The target is an AMIN domain-containing protein from a Deltaproteobacteria bacterium.

Target sequence: MKRRYVLLSVFLATTSASAAVIRPSMRHEAGGQQTRRYVTEGFFVGGERTVTAAKLTDIRRAKSGDGSERVVFDLSSIADDKEAMPYFQVQAAPEEGRFIVSIWANVAYDFEPARVSKMFAKSGHFKRLNVLPRVEEGLTIIELTLADSASKKKPKFEVFRLSGPSRIIMDIL

Starting nanobody, numbered sequentially along the chain: QVQLQESGGGLVQPGGSLRLSCAASGSISRFIFVGWYRQPPGKQREWVATILGLGPTFYADSVKGRFAISRDNAKNTVYLQMNDLKPEDTAVYYCNALSVSGESWGQGTQVTVSS

Co-folded model of the target and the binder:
Amino acid sequence: MKRRYVLLSVFLATTSASAAVIRPSMRHEAGGQQTRRYVTEGFFVGGERTVTAAKLTDIRRAKSGDGSERVVFDLSSIADDKEAMPYFQVQAAPEEGRFIVSIWANVAYDFEPARVSKMFAKSGHFKRLNVLPRVEEGLTIIELTLADSASKKKPKFEVFRLSGPSRIIMDIL
Amino acid sequence: QVQLQESGGGLVQPGGSLRLSCAASGSISRFIFVGWYRQPPGKQREWVATILGLGPTFYADSVKGRFAISRDNAKNTVYLQMNDLKPEDTAVYYCNALSVSGESWGQGTQVTVSS
Repeated sequence: MKRRYVLLSVFLATTSASAAVIRPSMRHEAGGQQTRRYVTEGFFVGGERTVTAAKLTDIRRAKSGDGSERVVFDLSSIADDKEAMPYFQVQAAPEEGRFIVSIWANVAYDFEPARVSKMFAKSGHFKRLNVLPRVEEGLTIIELTLADSASKKKPKFEVFRLSGPSRIIMDIL
Repeated sequence: QVQLQESGGGLVQPGGSLRLSCAASGSISRFIFVGWYRQPPGKQREWVATILGLGPTFYADSVKGRFAISRDNAKNTVYLQMNDLKPEDTAVYYCNALSVSGESWGQGTQVTVSS
């Protein structure tokens, strides 16, 4: 028996002028090294859409003495290509006090979302991290919610990538 | 709650084309993604294509090079252009969207590819 849904016909009467549109000038490339050219808005992109075998193995956080934080997304090694990086994007969503990280990789078998989320609850910049796997697509979405104090400061960030092993690095000030 | 409505399905011969539409009751520029899924007769629902809020597109291997997902933010509509259709593309096609307020599914539109 196929699942059937009752169609709920609810029409939204709000004006279309409220929608935010991402401009192309807000696109930044996540390069192979830290540049310290931080931004307050827009998004970083990197990796290759043809890389499909990597897995997200861990998400780590480190705090520097100056109060800045580094978030690291660890990716599994791909045999024969230490520089392989699946497509990823890191988008600031300032209207919602959040960053949306999309990585075209599934989580590894032993990935522990609850441990990662608990570690981010103690961050100075972030109050919450949610991992939203889309297993069939091979996509992992991570929502990083800014703490209220950090959101008011309009934090700066940079994203870059490293190899050996593949890592996506987000620095937030 | 955001509502999604698919249209544009129908009967088409092998090698033919169809364009499916997914109209949303809210702004699609606020979605994390919009995707197309299909359920072939007697089989589980399977992923077809995804467009991220930033614009990048992704496809299942079975449709790469034949299908194209796109969007029109002004019309709050996502499209699936299906070219070079094959009998195995026969399915009910569903639109799916994820936003910060949750996940929404459309009711589906039938595509039948038959000689």

Every structure and every effect of a mutation described here is inferred from computed predictions rather than measured.

Does changing the binder's leucine 52 to glutamine and phenylalanine 58 to isoleucine weaken or strengthen binding? It is predicted to weaken it. Gln52 still lies against target Tyr87 and Trp104, but Ile58 trades the ring's contacts with target Arg49, Tyr87 and Trp104 for Glu137 as the pose shifts. That aromatic patch may prefer an aromatic partner. The starting design remains the running best.

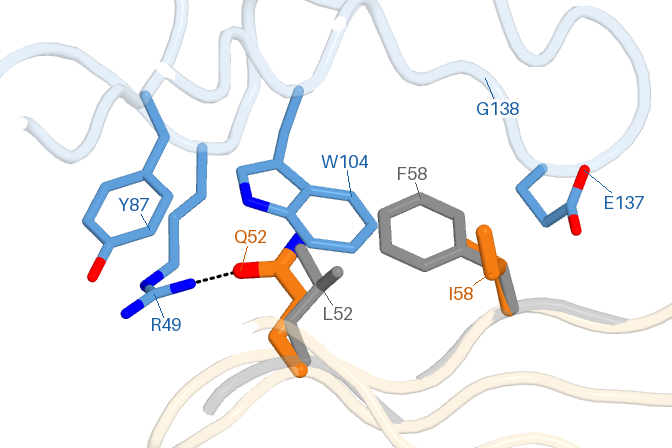
Leucine 52 to glutamine and phenylalanine 58 to isoleucine, old side chains gray and new orange, with target Arg49, Tyr87, Trp104 and Glu137 in blue. Dashes in these pictures mark polar contacts in a single prediction; the discussion ignores those that don't recur across predictions.

If the binder carried serine 27 to asparagine and threonine 50 to serine, would binding get stronger? No, predicted binding stays about the same. Position 27 makes no lasting contact either way, and despite a shifted pose, Ser50 meets target Trp104 as threonine does, so the methyl group seems dispensable. Neither mutation is kept.

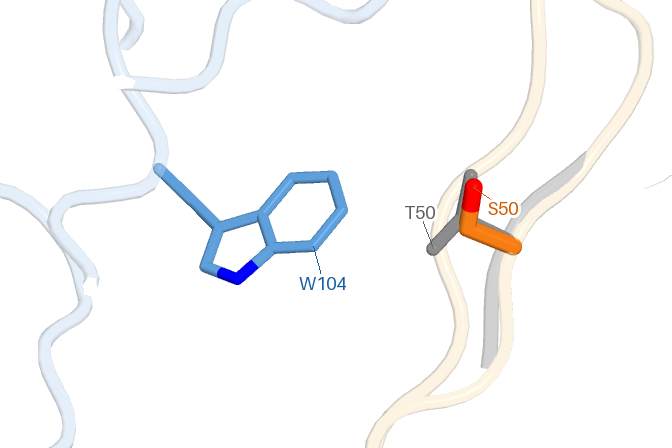
Threonine 50 to serine beside target Trp104.

After serine 27 to tryptophan and valine 100 to glutamate, does the binder attach better? No, it is predicted to attach far less well, and both are dropped. Val100 rests against target Glu96 and Arg98, so a glutamate might be repelled by Glu96. The variant cannot be placed reliably, however, and the bulky tryptophan could also be responsible.

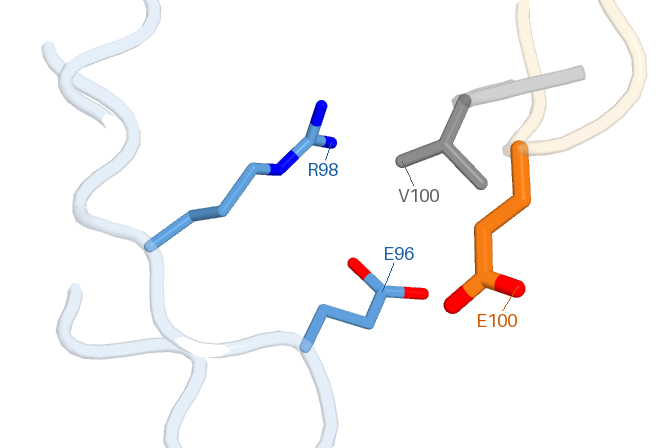
Valine 100 to glutamate, laid onto the earlier pose near target Glu96 and Arg98.

How does a variant with isoleucine 32 to alanine and leucine 98 to tyrosine compare in affinity? It is predicted to outperform the running best, and replaces it. Where Leu98 only grazes target Ile141, Tyr98 covers target Ile100 and Ile141 and hydrogen-bonds to Glu143: a ring tipped with a hydroxyl suits a greasy patch edged by an acid. In the shifted pose, Ala32 still touches target Ile100 and adds backbone hydrogen bonds to Gln89 and Gln91, perhaps because a smaller side chain lets CDR1 approach. Binder Arg30 also gains bonds to target Glu41 and Gln91.

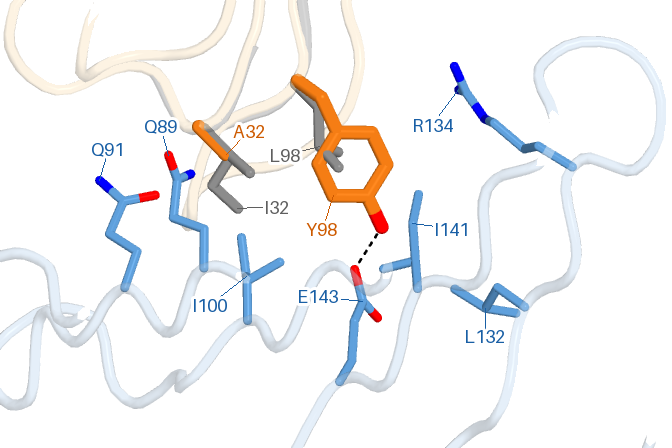
Isoleucine 32 to alanine and leucine 98 to tyrosine among target Gln89, Gln91, Ile100, Ile141 and Glu143.

What would you expect glycine 53 to aspartate and tyrosine 98 to glycine to do to binding? They are predicted to weaken it greatly, so neither stays. Glycine removes the side chain that reaches target Ile100, Ile141 and Glu143, while aspartate would bring a charge near target Phe43. With no dependable pose, both explanations are tentative.

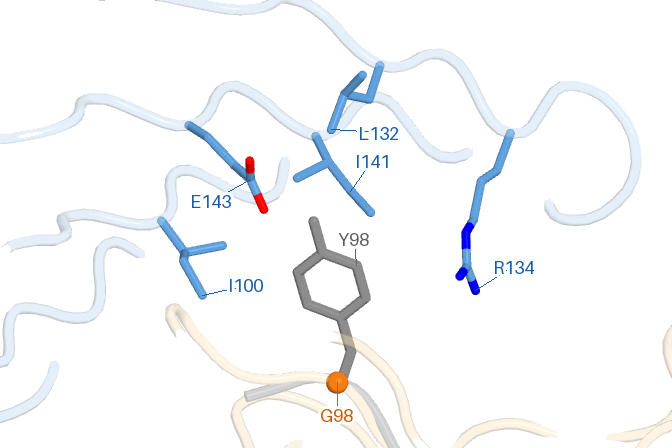
Tyrosine 98 to glycine, laid onto the earlier pose near target Ile100, Ile141 and Glu143.

Do alanine 32 to isoleucine and valine 100 to leucine weaken or strengthen binding? They weaken modelled binding and are discarded. Leu100 keeps valine's contacts and adds a backbone hydrogen bond to target Arg98. Ile32, though, loses the backbone bonds to target Gln89 and Gln91, and binder Arg30 loses its bonds too, suggesting that position 32 is better small.

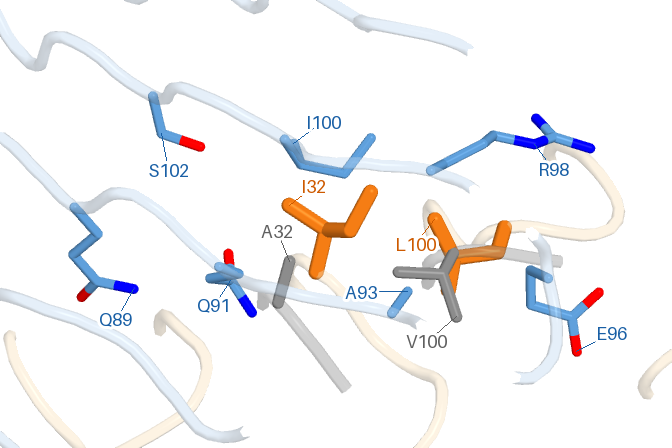
Alanine 32 to isoleucine and valine 100 to leucine near target Gln89, Gln91 and Arg98.

With leucine 52 to tyrosine and phenylalanine 58 to valine, would binding get stronger? No, it is predicted to weaken sharply, and the running best stands. Tyr52 leaves target Tyr87 and Trp104 for Leu139, and Val58 retains only target Trp104. A ring at 52 apparently cannot replace the one lost at 58.

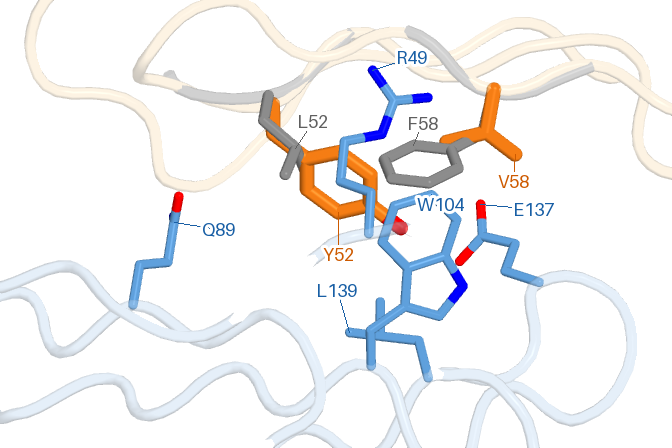
Leucine 52 to tyrosine and phenylalanine 58 to valine near target Arg49, Trp104 and Leu139.

Does the binder attach better after leucine 52 to proline and threonine 57 to tyrosine? Yes, it is predicted to, and both carry forward. Pro52 preserves contact with target Tyr87 and Trp104. Tyr57 gives up a backbone hydrogen bond to target Arg49, which binder Pro56 now touches. The contacts do not really explain the gain; proline may steady CDR2 in a useful shape.

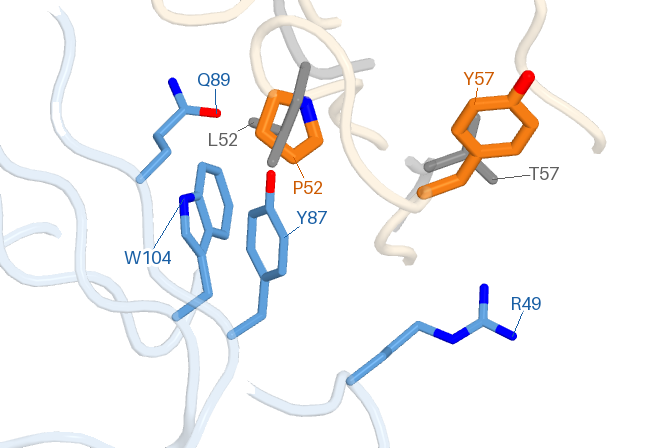
Leucine 52 to proline and threonine 57 to tyrosine near target Arg49, Tyr87 and Trp104.

Where do serine 101 to leucine and glutamate 103 to aspartate leave affinity? Predicted affinity closely matches the running best, which stays. Position 101 finds no steady partner before or after, and the shorter acid at 103 still forms the salt bridge with target Arg134.

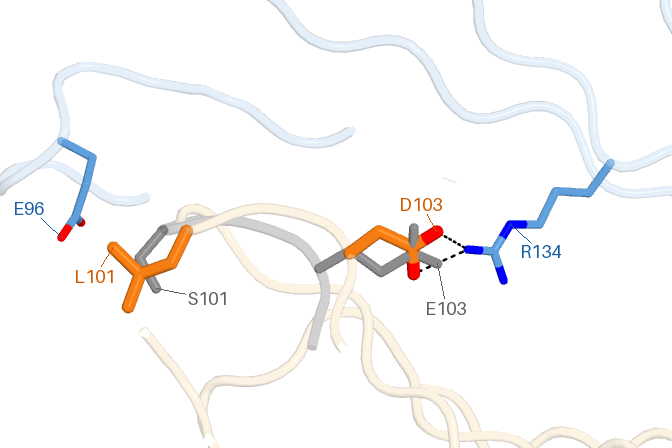
Serine 101 to leucine and glutamate 103 to aspartate near target Glu96 and Arg134.

What, if anything, should threonine 50 to isoleucine and asparagine 96 to serine do to binding? Probably nothing, according to the prediction, and neither is adopted. Ile50 reaches target Glu137 as well as Trp104, while Ser96 loses a faint contact with target Arg134 and binder Trp47 loses its backbone bond to target Glu136. These small changes may cancel.

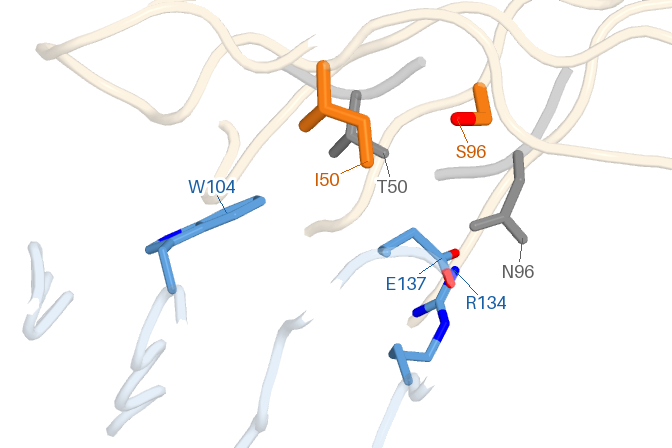
Threonine 50 to isoleucine and asparagine 96 to serine near target Trp104, Arg134 and Glu137.

Is binding weakened or strengthened by phenylalanine 58 to tyrosine and tyrosine 98 to glutamate? Computed binding is much weaker, and both are dropped. The binder takes a different pose, with Glu98 pairing with target Arg27 and Arg49, and Tyr58 moving to target Met26 and Gln91. Both abandon their hydrophobic patches, and the new salt bridges seem poor compensation.

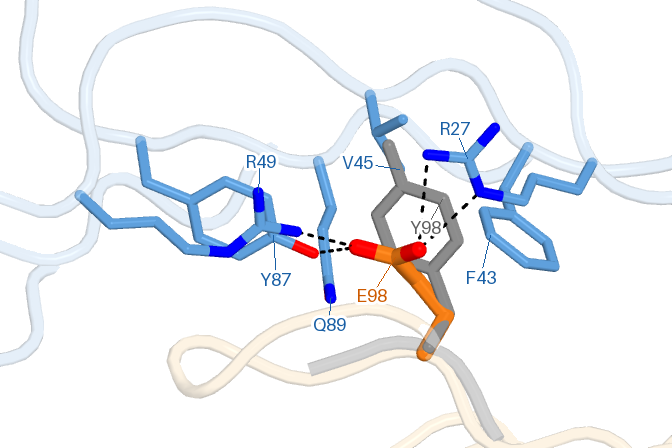
Tyrosine 98 to glutamate in the new pose, near target Arg27, Val45, Arg49 and Tyr87.

Would leucine 54 to lysine and serine 101 to arginine make binding stronger? No, it is expected to stay about the same, so neither is kept. Lys54, like the leucine, merely brushes target Arg27. Arg101 gains a salt bridge with target Glu96, but such pairs often add little when water competes for the charges.

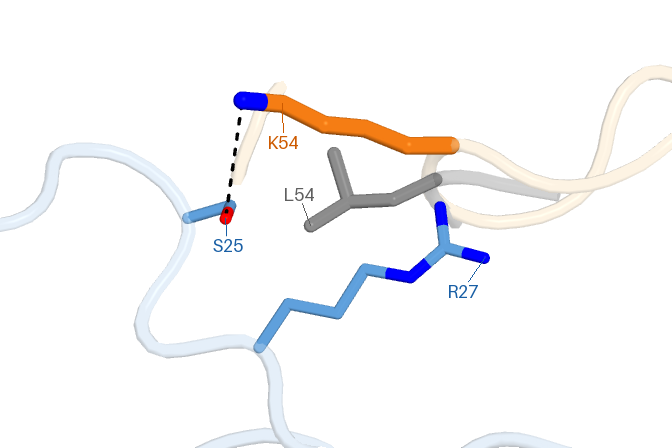
Leucine 54 to lysine near target Ser25 and Arg27.

After valine 100 to tyrosine and glutamate 103 to tryptophan, does the binder hold on better? No, it is modelled to attach about as before, and the running best is unchanged. Tyr100 keeps target Glu96 and Arg98 but loses Ala93 and Ile100. Trp103 leans on target Arg134, so a ring against that positive charge may substitute for the salt bridge.

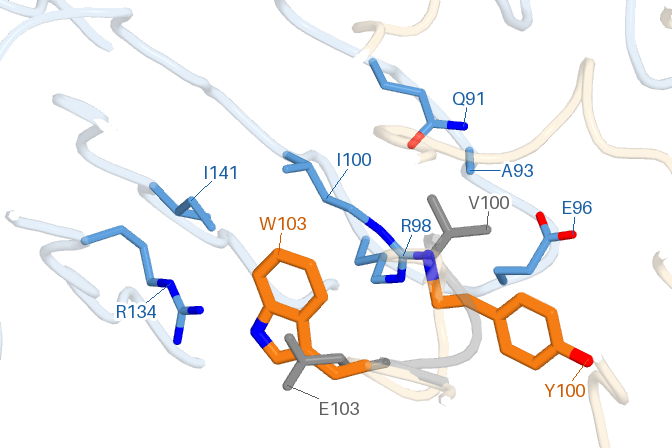
Valine 100 to tyrosine and glutamate 103 to tryptophan near target Glu96, Arg98 and Arg134.

How does the variant with proline 52 to isoleucine and phenylalanine 58 to tyrosine compare? Its predicted affinity falls far short of the running best, and it is set aside. Ile52 keeps proline's partners, but Tyr58 loses target Arg49 and Tyr87. The added hydroxyl may fit poorly, or the loop may miss proline's stiffness.

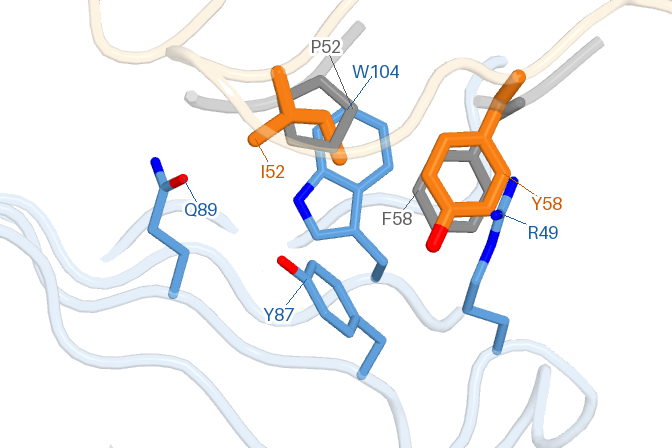
Proline 52 to isoleucine and phenylalanine 58 to tyrosine near target Arg49, Tyr87 and Trp104.

What would you expect of serine 29 to glycine and proline 52 to asparagine? The prediction is much weaker binding, so neither survives. Gly29 loses only a glancing contact with target Phe43, whereas Asn52 leaves target Tyr87 and Trp104 as the pose shifts. With binder Phe58 unchanged, this hints that nonpolar contact at 52 matters in itself, though glycine could also loosen CDR1.

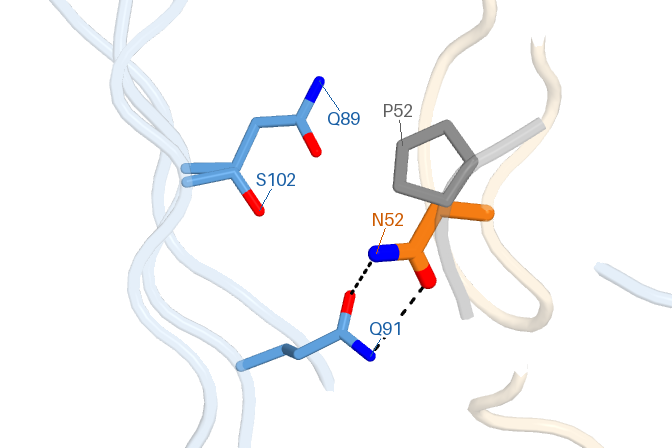
Proline 52 to asparagine near target Gln89, Gln91 and Ser102.

If the binder carried arginine 30 to serine and leucine 54 to valine, would it bind more strongly? No, predicted binding holds steady, and neither is retained. Ser30 keeps the bond to target Gln91, which needs only its backbone. Val54 settles against target Val21, Phe43 and Val45 and gains backbone bonds, but binder Pro52 loses target Tyr87, possibly offsetting this.

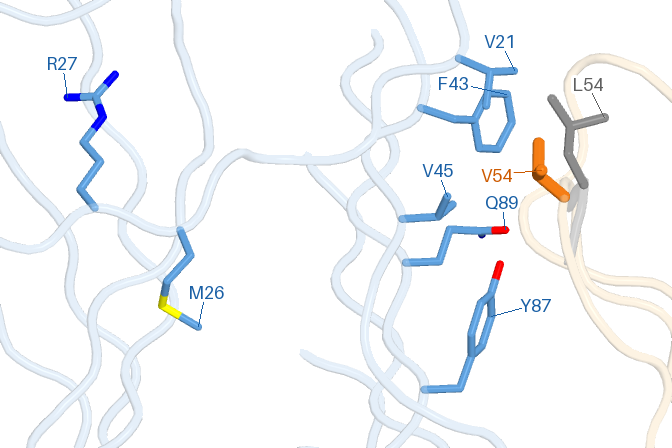
Leucine 54 to valine near target Val21, Phe43, Val45 and Tyr87.

Does the binder attach better with glycine 53 to alanine and tyrosine 57 to aspartate? Yes, modelled attachment improves, making this the running best. Ala53 exchanges a backbone bond to target Gln89 for contact with Phe43, and binder Leu54 now meets target Phe43 and Val45. Asp57 holds target Arg49 through a salt bridge and a backbone hydrogen bond. The packing, the charge pairing or both could account for the gain.

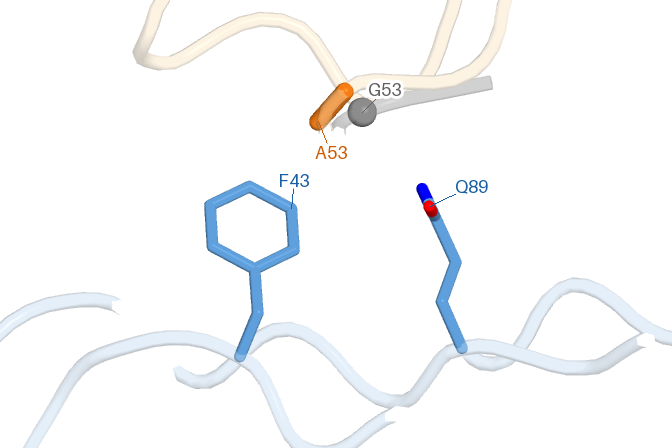
Glycine 53 to alanine beside target Phe43 and Gln89.

How does affinity fare with proline 52 to arginine and phenylalanine 58 to methionine? It is predicted to fall far below the running best, and both are rejected. Arg52 still touches target Tyr87 and Trp104 but brings a positive charge close to target Arg49, while Met58 keeps only target Trp104. Repulsion and the missing ring plausibly unsettle CDR2, which also loses backbone bonds at Gly55 and Asp57.

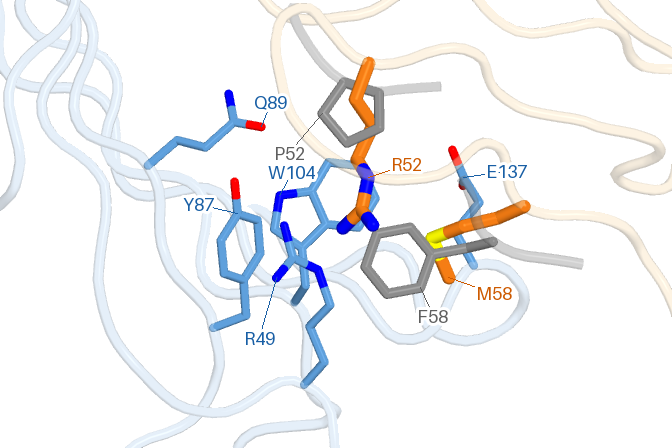
Proline 52 to arginine and phenylalanine 58 to methionine near target Arg49, Tyr87 and Trp104.

The best design overall carries Ala32, Pro52, Ala53, Asp57 and Tyr98. It is predicted to bind far better than the start, with a confidently modelled interface.

Final sequence: QVQLQESGGGLVQPGGSLRLSCAASGSISRFAFVGWYRQPPGKQREWVATIPALGPDFYADSVKGRFAISRDNAKNTVYLQMNDLKPEDTAVYYCNAYSVSGESWGQGTQVTVSS

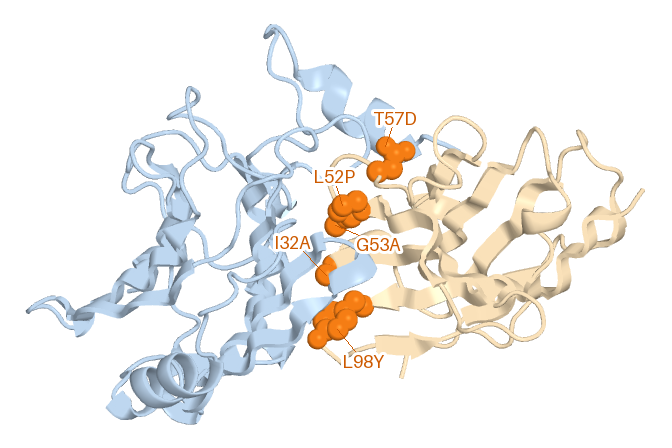
The final complex, target pale blue and binder pale orange, with side chains that differ from the start as orange spheres.

So what does this target want? In CDR2, the predictions favor compact, nonpolar Pro52 and the ring of Phe58 against target Tyr87 and Trp104, small Ala53 against target Phe43, and acidic Asp57 facing target Arg49. They also favor a small residue at binder position 32, its backbone near target Gln89, and Tyr98 spanning target Ile100, Ile141 and Glu143. Binder Phe33, Tyr37 and Trp47, never varied, cover the target's surface around Arg134, Glu136 and Glu137. Binder positions 30, 50, 54, 101 and 103 tolerate the substitutions tried.

Because the mutations come in pairs, individual credit and blame remain inferences. Still, the predictions argue against replacing the binder's Phe58 or Tyr98, restoring bulk at 32, putting polar or large side chains at 52, and placing acids at 53 or 100.